A minibinder for a DUF1993 protein, one mutant at a time

Our target is a DUF1993 domain-containing protein from Alphaproteobacteria: MTVSLYSVAVPPMLQILSATSGLLTKARAFCAEQGVAEAELAEIRLAPDMWPFSWQVRACTTYSASAVQALESGRHAPDFCDVPADFDVLDGMVADAIAVLRGVSPEVIDAAADKNVLYTIQDFGMNFTGADFITSFTLPSFHFHAAMVYAILRNQGLTIGKRDFLGRVLRKA

Our starting design is a minibinder of 63 residues: MSEEIPSPGALQRAATELLRRLDRRGELGSPDAETAREAIVENALNGSPSPEYARLIEEALRR

The two are predicted to dock like this:
Amino acid sequence: MTVSLYSVAVPPMLQILSATSGLLTKARAFCAEQGVAEAELAEIRLAPDMWPFSWQVRACTTYSASAVQALESGRHAPDFCDVPADFDVLDGMVADAIAVLRGVSPEVIDAAADKNVLYTIQDFGMNFTGADFITSFTLPSFHFHAAMVYAILRNQGLTIGKRDFLGRVLRKA
Amino acid sequence: MSEEIPSPGALQRAATELLRRLDRRGELGSPDAETAREAIVENALNGSPSPEYARLIEEALRR
Repeated sequence: MTVSLYSVAVPPMLQILSATSGLLTKARAFCAEQGVAEAELAEIRLAPDMWPFSWQVRACTTYSASAVQALESGRHAPDFCDVPADFDVLDGMVADAIAVLRGVSPEVIDAAADKNVLYTIQDFGMNFTGADFITSFTLPSFHFHAAMVYAILRNQGLTIGKRDFLGRVLRKA
Repeated sequence: MSEEIPSPGALQRAATELLRRLDRRGELGSPDAETAREAIVENALNGSPSPEYARLIEEALRR
């Protein structure tokens, strides 16, 4: 049995994104129960110089669905347009990312493993193989931002733990 | 007075504008251009818009 690039990236991304969608639902319930405006929660930062919650949520899609799509095109650039402080928008971003990942072809992803991916931030660029792009940059970035989503909510007082971050782990039957 | 931490988008836009102005002046090798490039990359890769970068970029835009 061989491990494919698709199998180490896409099912685990779907697992964490589904859990993140659940965290957004819990965050909205918390806002309603505590009288906290959703727009205020969306702007919370774990530290003054860290990205706010809304940007952490979009980053989860940047380093999942968008990054996997970049395996096909060979190029990935993050979006720096403002993120609305709006949980309907945040829910939609996560749902859209899940839909994209469910539609990707395992063969297309696996074929990209030794092809070039150029990651750019305006004039700055980094070249990767598809495999290194996923395993050394995308997945660590994805997990970092997903952890920040969890951490901001926990710090605000949601009654959540590591299980809420992990969601439904991929167990052997 | 730069007590407010800029949005990640606002910092990116300011740094990008500074680079465009410096390019028109043939100054992409200047310290201000280096500051703008560092701010853009640090914002994206570190997830941490620095108030010091915001201040330096705003000062440079006023020059």

The site combines a target loop running through P48, D49, M50, W51 and P52, the helical residues W55 and F137, a loop carrying F80 and D82, and the strands and turn from Y119 to M126. The binder meets it with two helices and their flanking loops. Every structure here, and every gain, loss or tie, is a computed estimate rather than a measurement. We compare each mutant with the parent, meaning the best design so far.

We begin with A10L, in the binder's first helix, where alanine only grazes the target's D82. Predicted binding is unchanged. Leucine makes no more of that contact, probably because the position lies at the edge of the interface. We keep the parent.

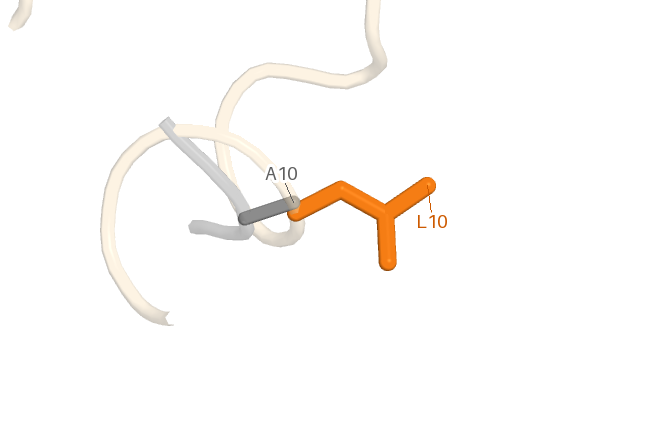
A10L, with no target residue close enough to draw; in the close-ups, old side chains are gray, new ones orange and target residues blue. Only one of the repeated predictions is pictured each time, with dashes for its possible hydrogen bonds; the text goes by what most predictions agree on, which may be fewer bonds.

The next mutant pairs Q12Y with A44N. Q12, in the first helix, rests on the target's F80, and A44, in the second, touches F80 and I121. Again, predicted binding is essentially unchanged. Both new residues keep those partners, while binder T16 loses its hydrogen bond to the target's Q122. The substitutions could be individually neutral or could cancel, and neither is retained.

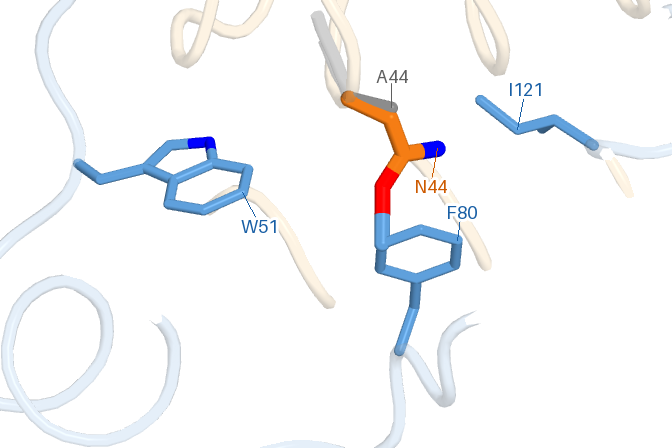
A44N beside target residues W51, F80 and I121.

Now take P8Q with R13K, both in the first helix. P8 nestles against the target's W51, P52 and W55, and R13 forms a salt bridge with its D82. Predicted binding is greatly reduced, and the binder cannot be placed reliably. Lysine preserves the positive charge, which casts suspicion on the loss of proline, but this pair cannot settle the matter.

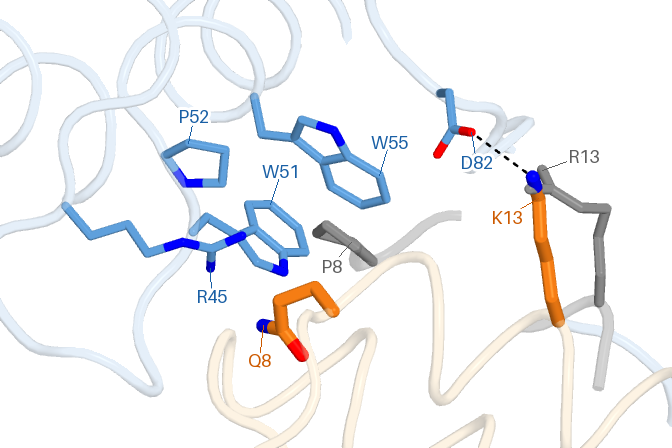
P8Q and R13K with target residues R45, W51, P52, W55 and D82.

G47V lies in the loop after the second helix, where glycine makes a backbone-to-backbone hydrogen bond with the target's W51. Here predicted binding is reduced. Valine touches the target's W51 and H145, but the backbone bond is gone. A branched, oily side chain may hold the loop away from the geometry that bond needs.

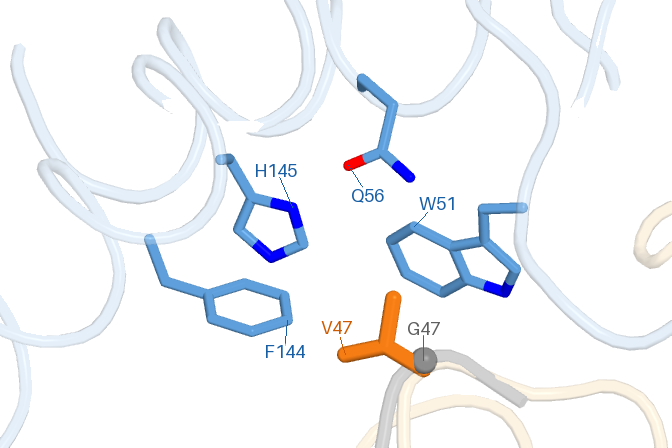
G47V among target residues W51, Q56, F144 and H145.

Consider L45G with S48G. In the second helix, L45 fills a hydrophobic patch formed by the target's Y119, I121, F124, M126 and F137, while S48, in the following loop, hydrogen bonds to the backbone of target D49. The result is sharply reduced predicted binding, with no dependable model of the complex. Stripping away the leucine probably leaves that patch uncovered, though the glycines could also loosen the binder's backbone.

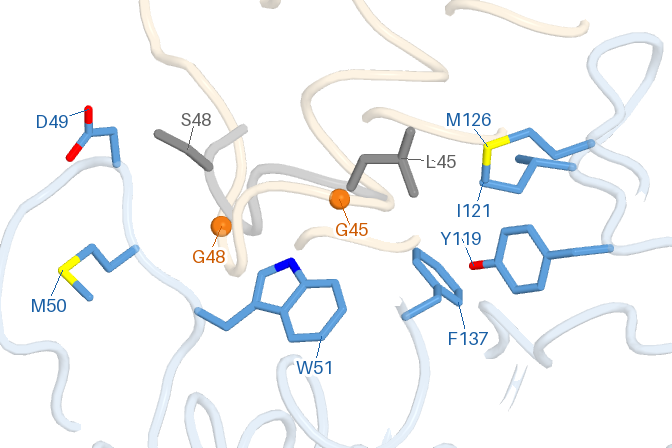
L45G and S48G with target residues including D49, W51, I121 and F137.

Next come I5R and N43M. I5, in the binder's opening loop, leans on the target's P48, and N43, in the second helix, hydrogen bonds to target W51 through both backbone and side chain. Predicted binding is reduced. Arginine gains a salt bridge to the target's D49 and methionine lies against W51 and F80, but the hydrogen bonds from position 43 vanish, along with some elsewhere. The new contacts apparently fail to repay those losses.

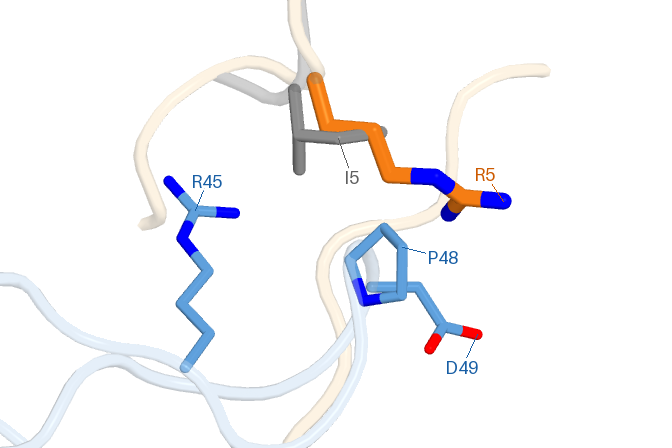
I5R near target residues R45, P48 and D49.

P8Y alone replaces the proline that sits against the target's W51, P52 and W55. Predicted binding is strongly reduced, and the binder's position becomes uncertain. Tyrosine may simply be too large for the space that proline's compact ring occupies.

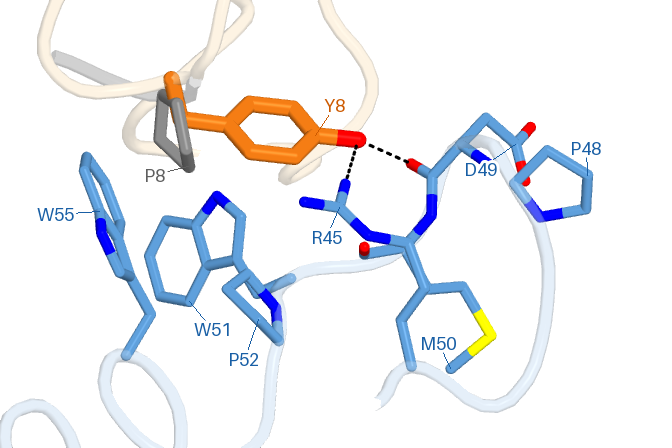
P8Y with target residues including W51, P52 and W55.

P8F puts a ring without the hydroxyl against those same target residues. This too leaves predicted binding greatly reduced, with no trustworthy placement. So tyrosine's polar tip is unlikely to be the whole problem.

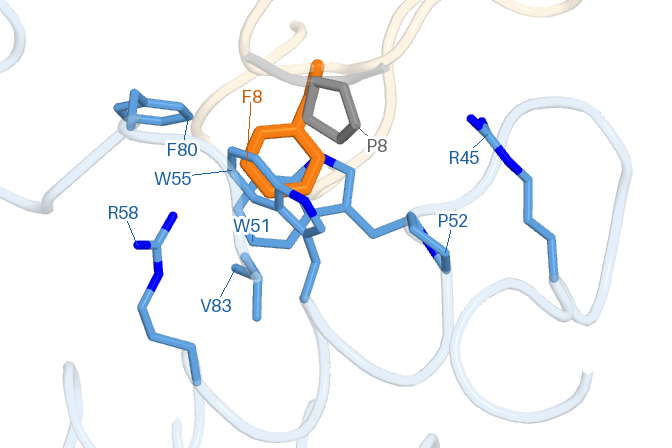
P8F overlaid on the parent's pose, near target residues including W51, P52, W55 and F80.

We turn to A10F with L45A, changing the alanine at the fringe of target D82 and the leucine in the hydrophobic patch. Predicted binding is reduced by a wide margin, and no clear arrangement emerges. Alanine suits a helix but cannot reach as far as leucine. Since position 10 tolerated a larger residue earlier, L45A is the likelier cause, although phenylalanine could contribute.

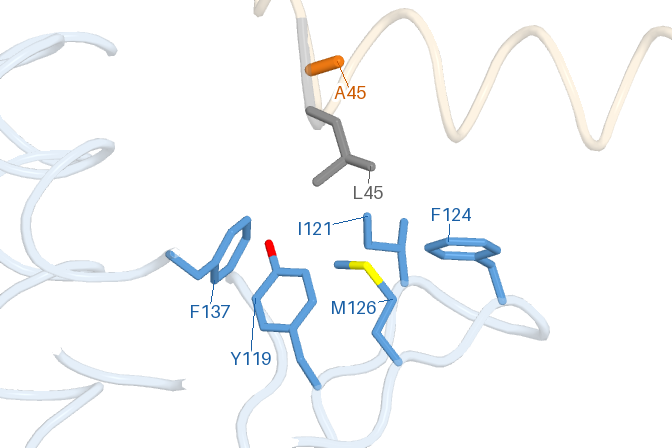
L45A overlaid on the parent's pose, facing target residues Y119, I121, F124, M126 and F137.

P8K offers the target's W51, P52 and W55 a flexible, charged chain in place of proline. Predicted binding is heavily reduced, and the docking is again unresolved. The trouble thus seems to go beyond aromatic bulk. Proline may supply both a close fit and a rigid start to the helix.

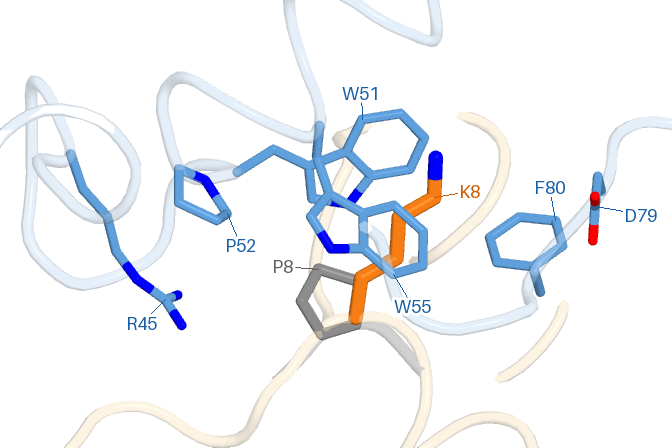
P8K overlaid on the parent's pose, near target residues including W51, P52, W55 and D79.

P8Y now appears with R13Y, altering both the contact with the target's tryptophans and the salt bridge to its D82. We find predicted binding greatly reduced, without a credible complex. P8Y does that by itself, so we learn little about position 13.

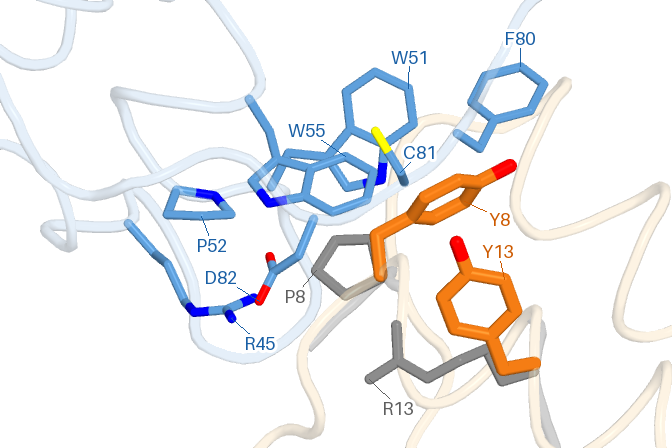
P8Y and R13Y with target residues including W51, W55, F80 and D82.

R13Q with L45A changes the arginine paired with target D82 and the leucine covering the hydrophobic patch. Predicted binding is severely reduced, and the binder finds no well-defined seat. Losing the charge may matter, but every mutant that shortens L45 has fared this way, whatever accompanies it.

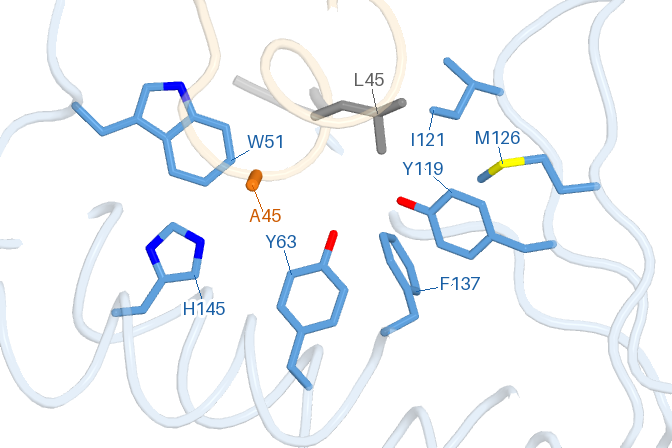
L45A with target residues including Y119, I121, M126 and F137.

N43W replaces the asparagine that hydrogen bonds to the target's W51. For this mutant, predicted binding is reduced. Tryptophan contacts the target's W51, W55 and F80, yet the hydrogen bonds disappear, and binder residues P8, Q12 and P49 lose packing. Together with the methionine result, this suggests that precise polar pairing is worth more here than added surface.

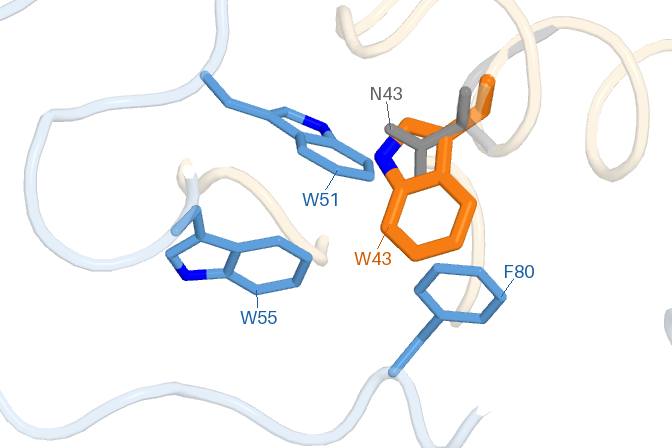
N43W against target residues W51, W55 and F80.

Now we try Q12Y by itself, at the glutamine resting on the target's F80. Predicted binding is improved. Tyrosine keeps that contact and adds a hydrogen bond to the target's Q122, plausibly serving an aromatic neighbor and a polar one at once. In hindsight, A44N seems to have offset this benefit, perhaps by placing an amide in oily surroundings. The Q12Y mutant becomes the parent.

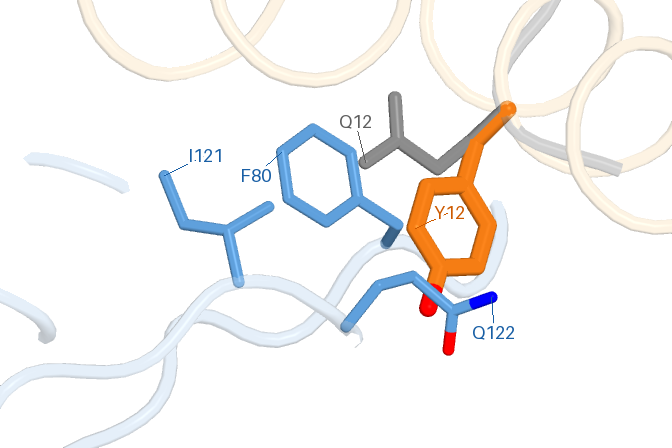
Q12Y with target residues F80, I121 and Q122.

S48A removes the hydroxyl from a loop serine that, in this parent, only brushes the target's D49 and W51. Predicted binding is reduced. Alanine's contacts are just as faint, so they do not explain the result. Elsewhere, binder P6 and Y12 lose hydrogen bonds to target R45 and Q122, hinting at a shift in how the binder sits. The serine stays.

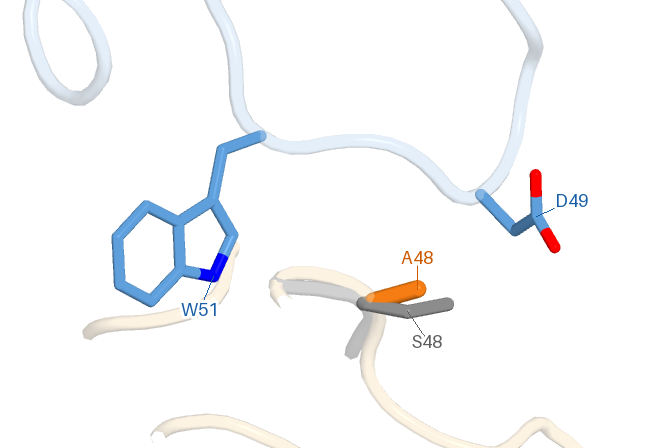
S48A beside target residues D49 and W51.

Next we combine E3R and A44F. E3, in the opening loop, has no persistent partner on the target, while A44 touches the target's F80 and I121. With this pair, predicted binding is improved. Phenylalanine reaches the target's W51, W55, P78 and F80, and binder R37 gains a salt bridge to target D123, although Y12 loses its bond to Q122. R3 still makes no lasting contact. Filling the aromatic hollow is the likely explanation, but a charge effect cannot be excluded. Both substitutions enter the parent.

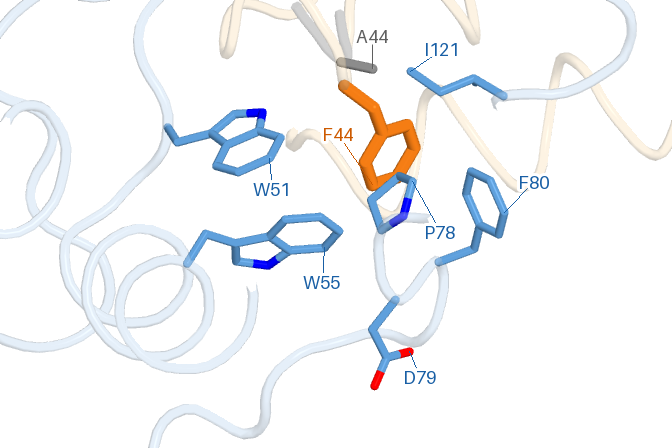
A44F among target residues W51, W55, P78, D79, F80 and I121.

G47S and P49M both lie in the loop after the second helix, where the parent's glycine and proline now only skim the target's D49, M50 and W51. Predicted binding is improved. Serine restores the backbone bond with target W51 and hydrogen bonds to H145, which valine's side chain could not do. Methionine lies along the target's R45, D49, M50 and W51, and its backbone bonds to that of D49, perhaps using the amide hydrogen that proline lacks. These gains seem to outweigh losing the R37 salt bridge and a hydrogen bond from S48. We carry both substitutions forward, unable to divide the credit.

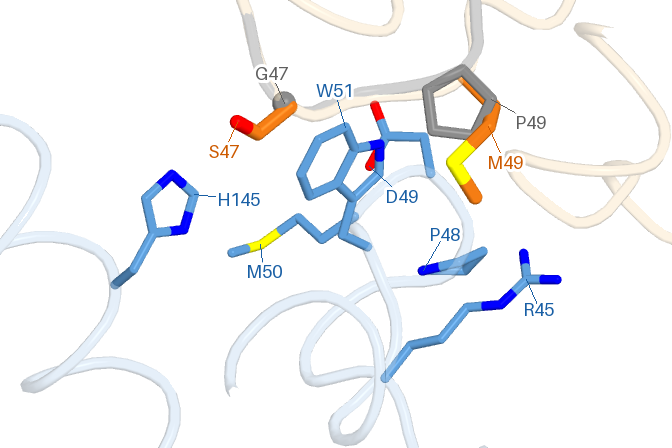
P49M and G47S with target residues R45, P48, D49, M50, W51 and H145.

Then comes I40S with M49H. I40, in the second helix, presses on the target's Q122, and M49 covers the target's R45, D49, M50 and W51. Predicted binding is greatly reduced. Serine hydrogen bonds to Q122, and histidine bonds to R45 while keeping the backbone link to D49. However, methionine's broad packing is gone, and binder I5 loses contacts with target R45 and D49. Extra hydrogen bonds appear to be a poor trade for nonpolar coverage, though either substitution could be responsible.

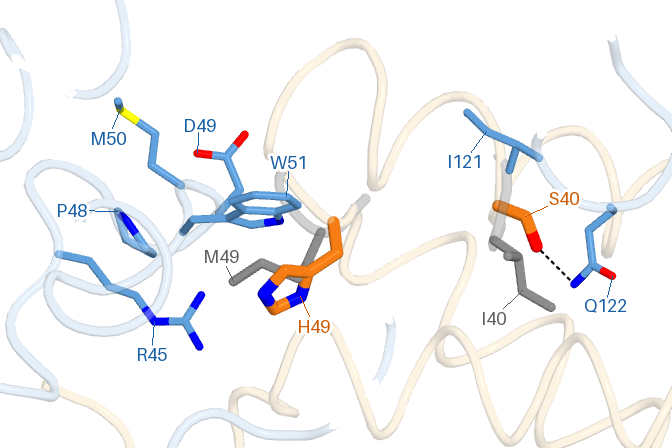
M49H and I40S with target residues including R45, D49, W51 and Q122.

The best design overall therefore carries E3R, Q12Y, A44F, G47S and P49M. Its predicted binding is much improved over the start, and its interface is modelled with confidence.

Here is its sequence: MSREIPSPGALYRAATELLRRLDRRGELGSPDAETAREAIVENFLNSSMSPEYARLIEEALRR

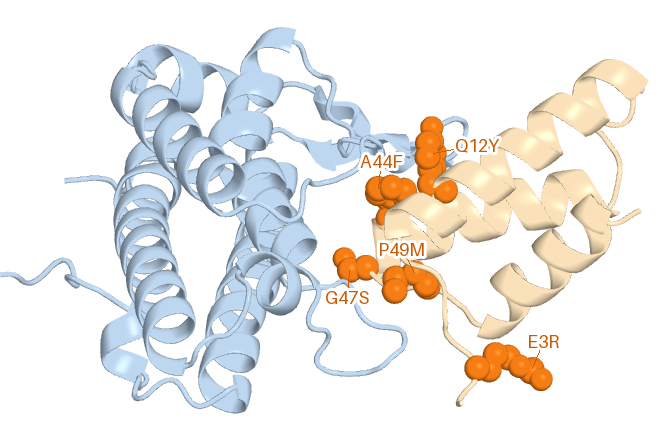
The final complex, with the target pale blue, the binder pale orange and side chains that differ from the start as orange spheres.

So what does this target want? The predictions favor a binder built around the target's W51, with proline at binder position 8, asparagine's hydrogen bonds at 43, and probably a large aromatic at 44. They favor leucine at 45 for the patch around target I121, F124 and F137, and tyrosine at 12 against target F80. In the binder's loop, they favor a small polar residue at 47, serine at 48 and a long nonpolar chain at 49, with backbone bonds to target W51 and D49. Keeping I5, R13 and I40 is prudent, although none was changed alone. They argue against replacing P8, shortening L45, putting valine at 47, or exchanging N43 for hydrophobic bulk.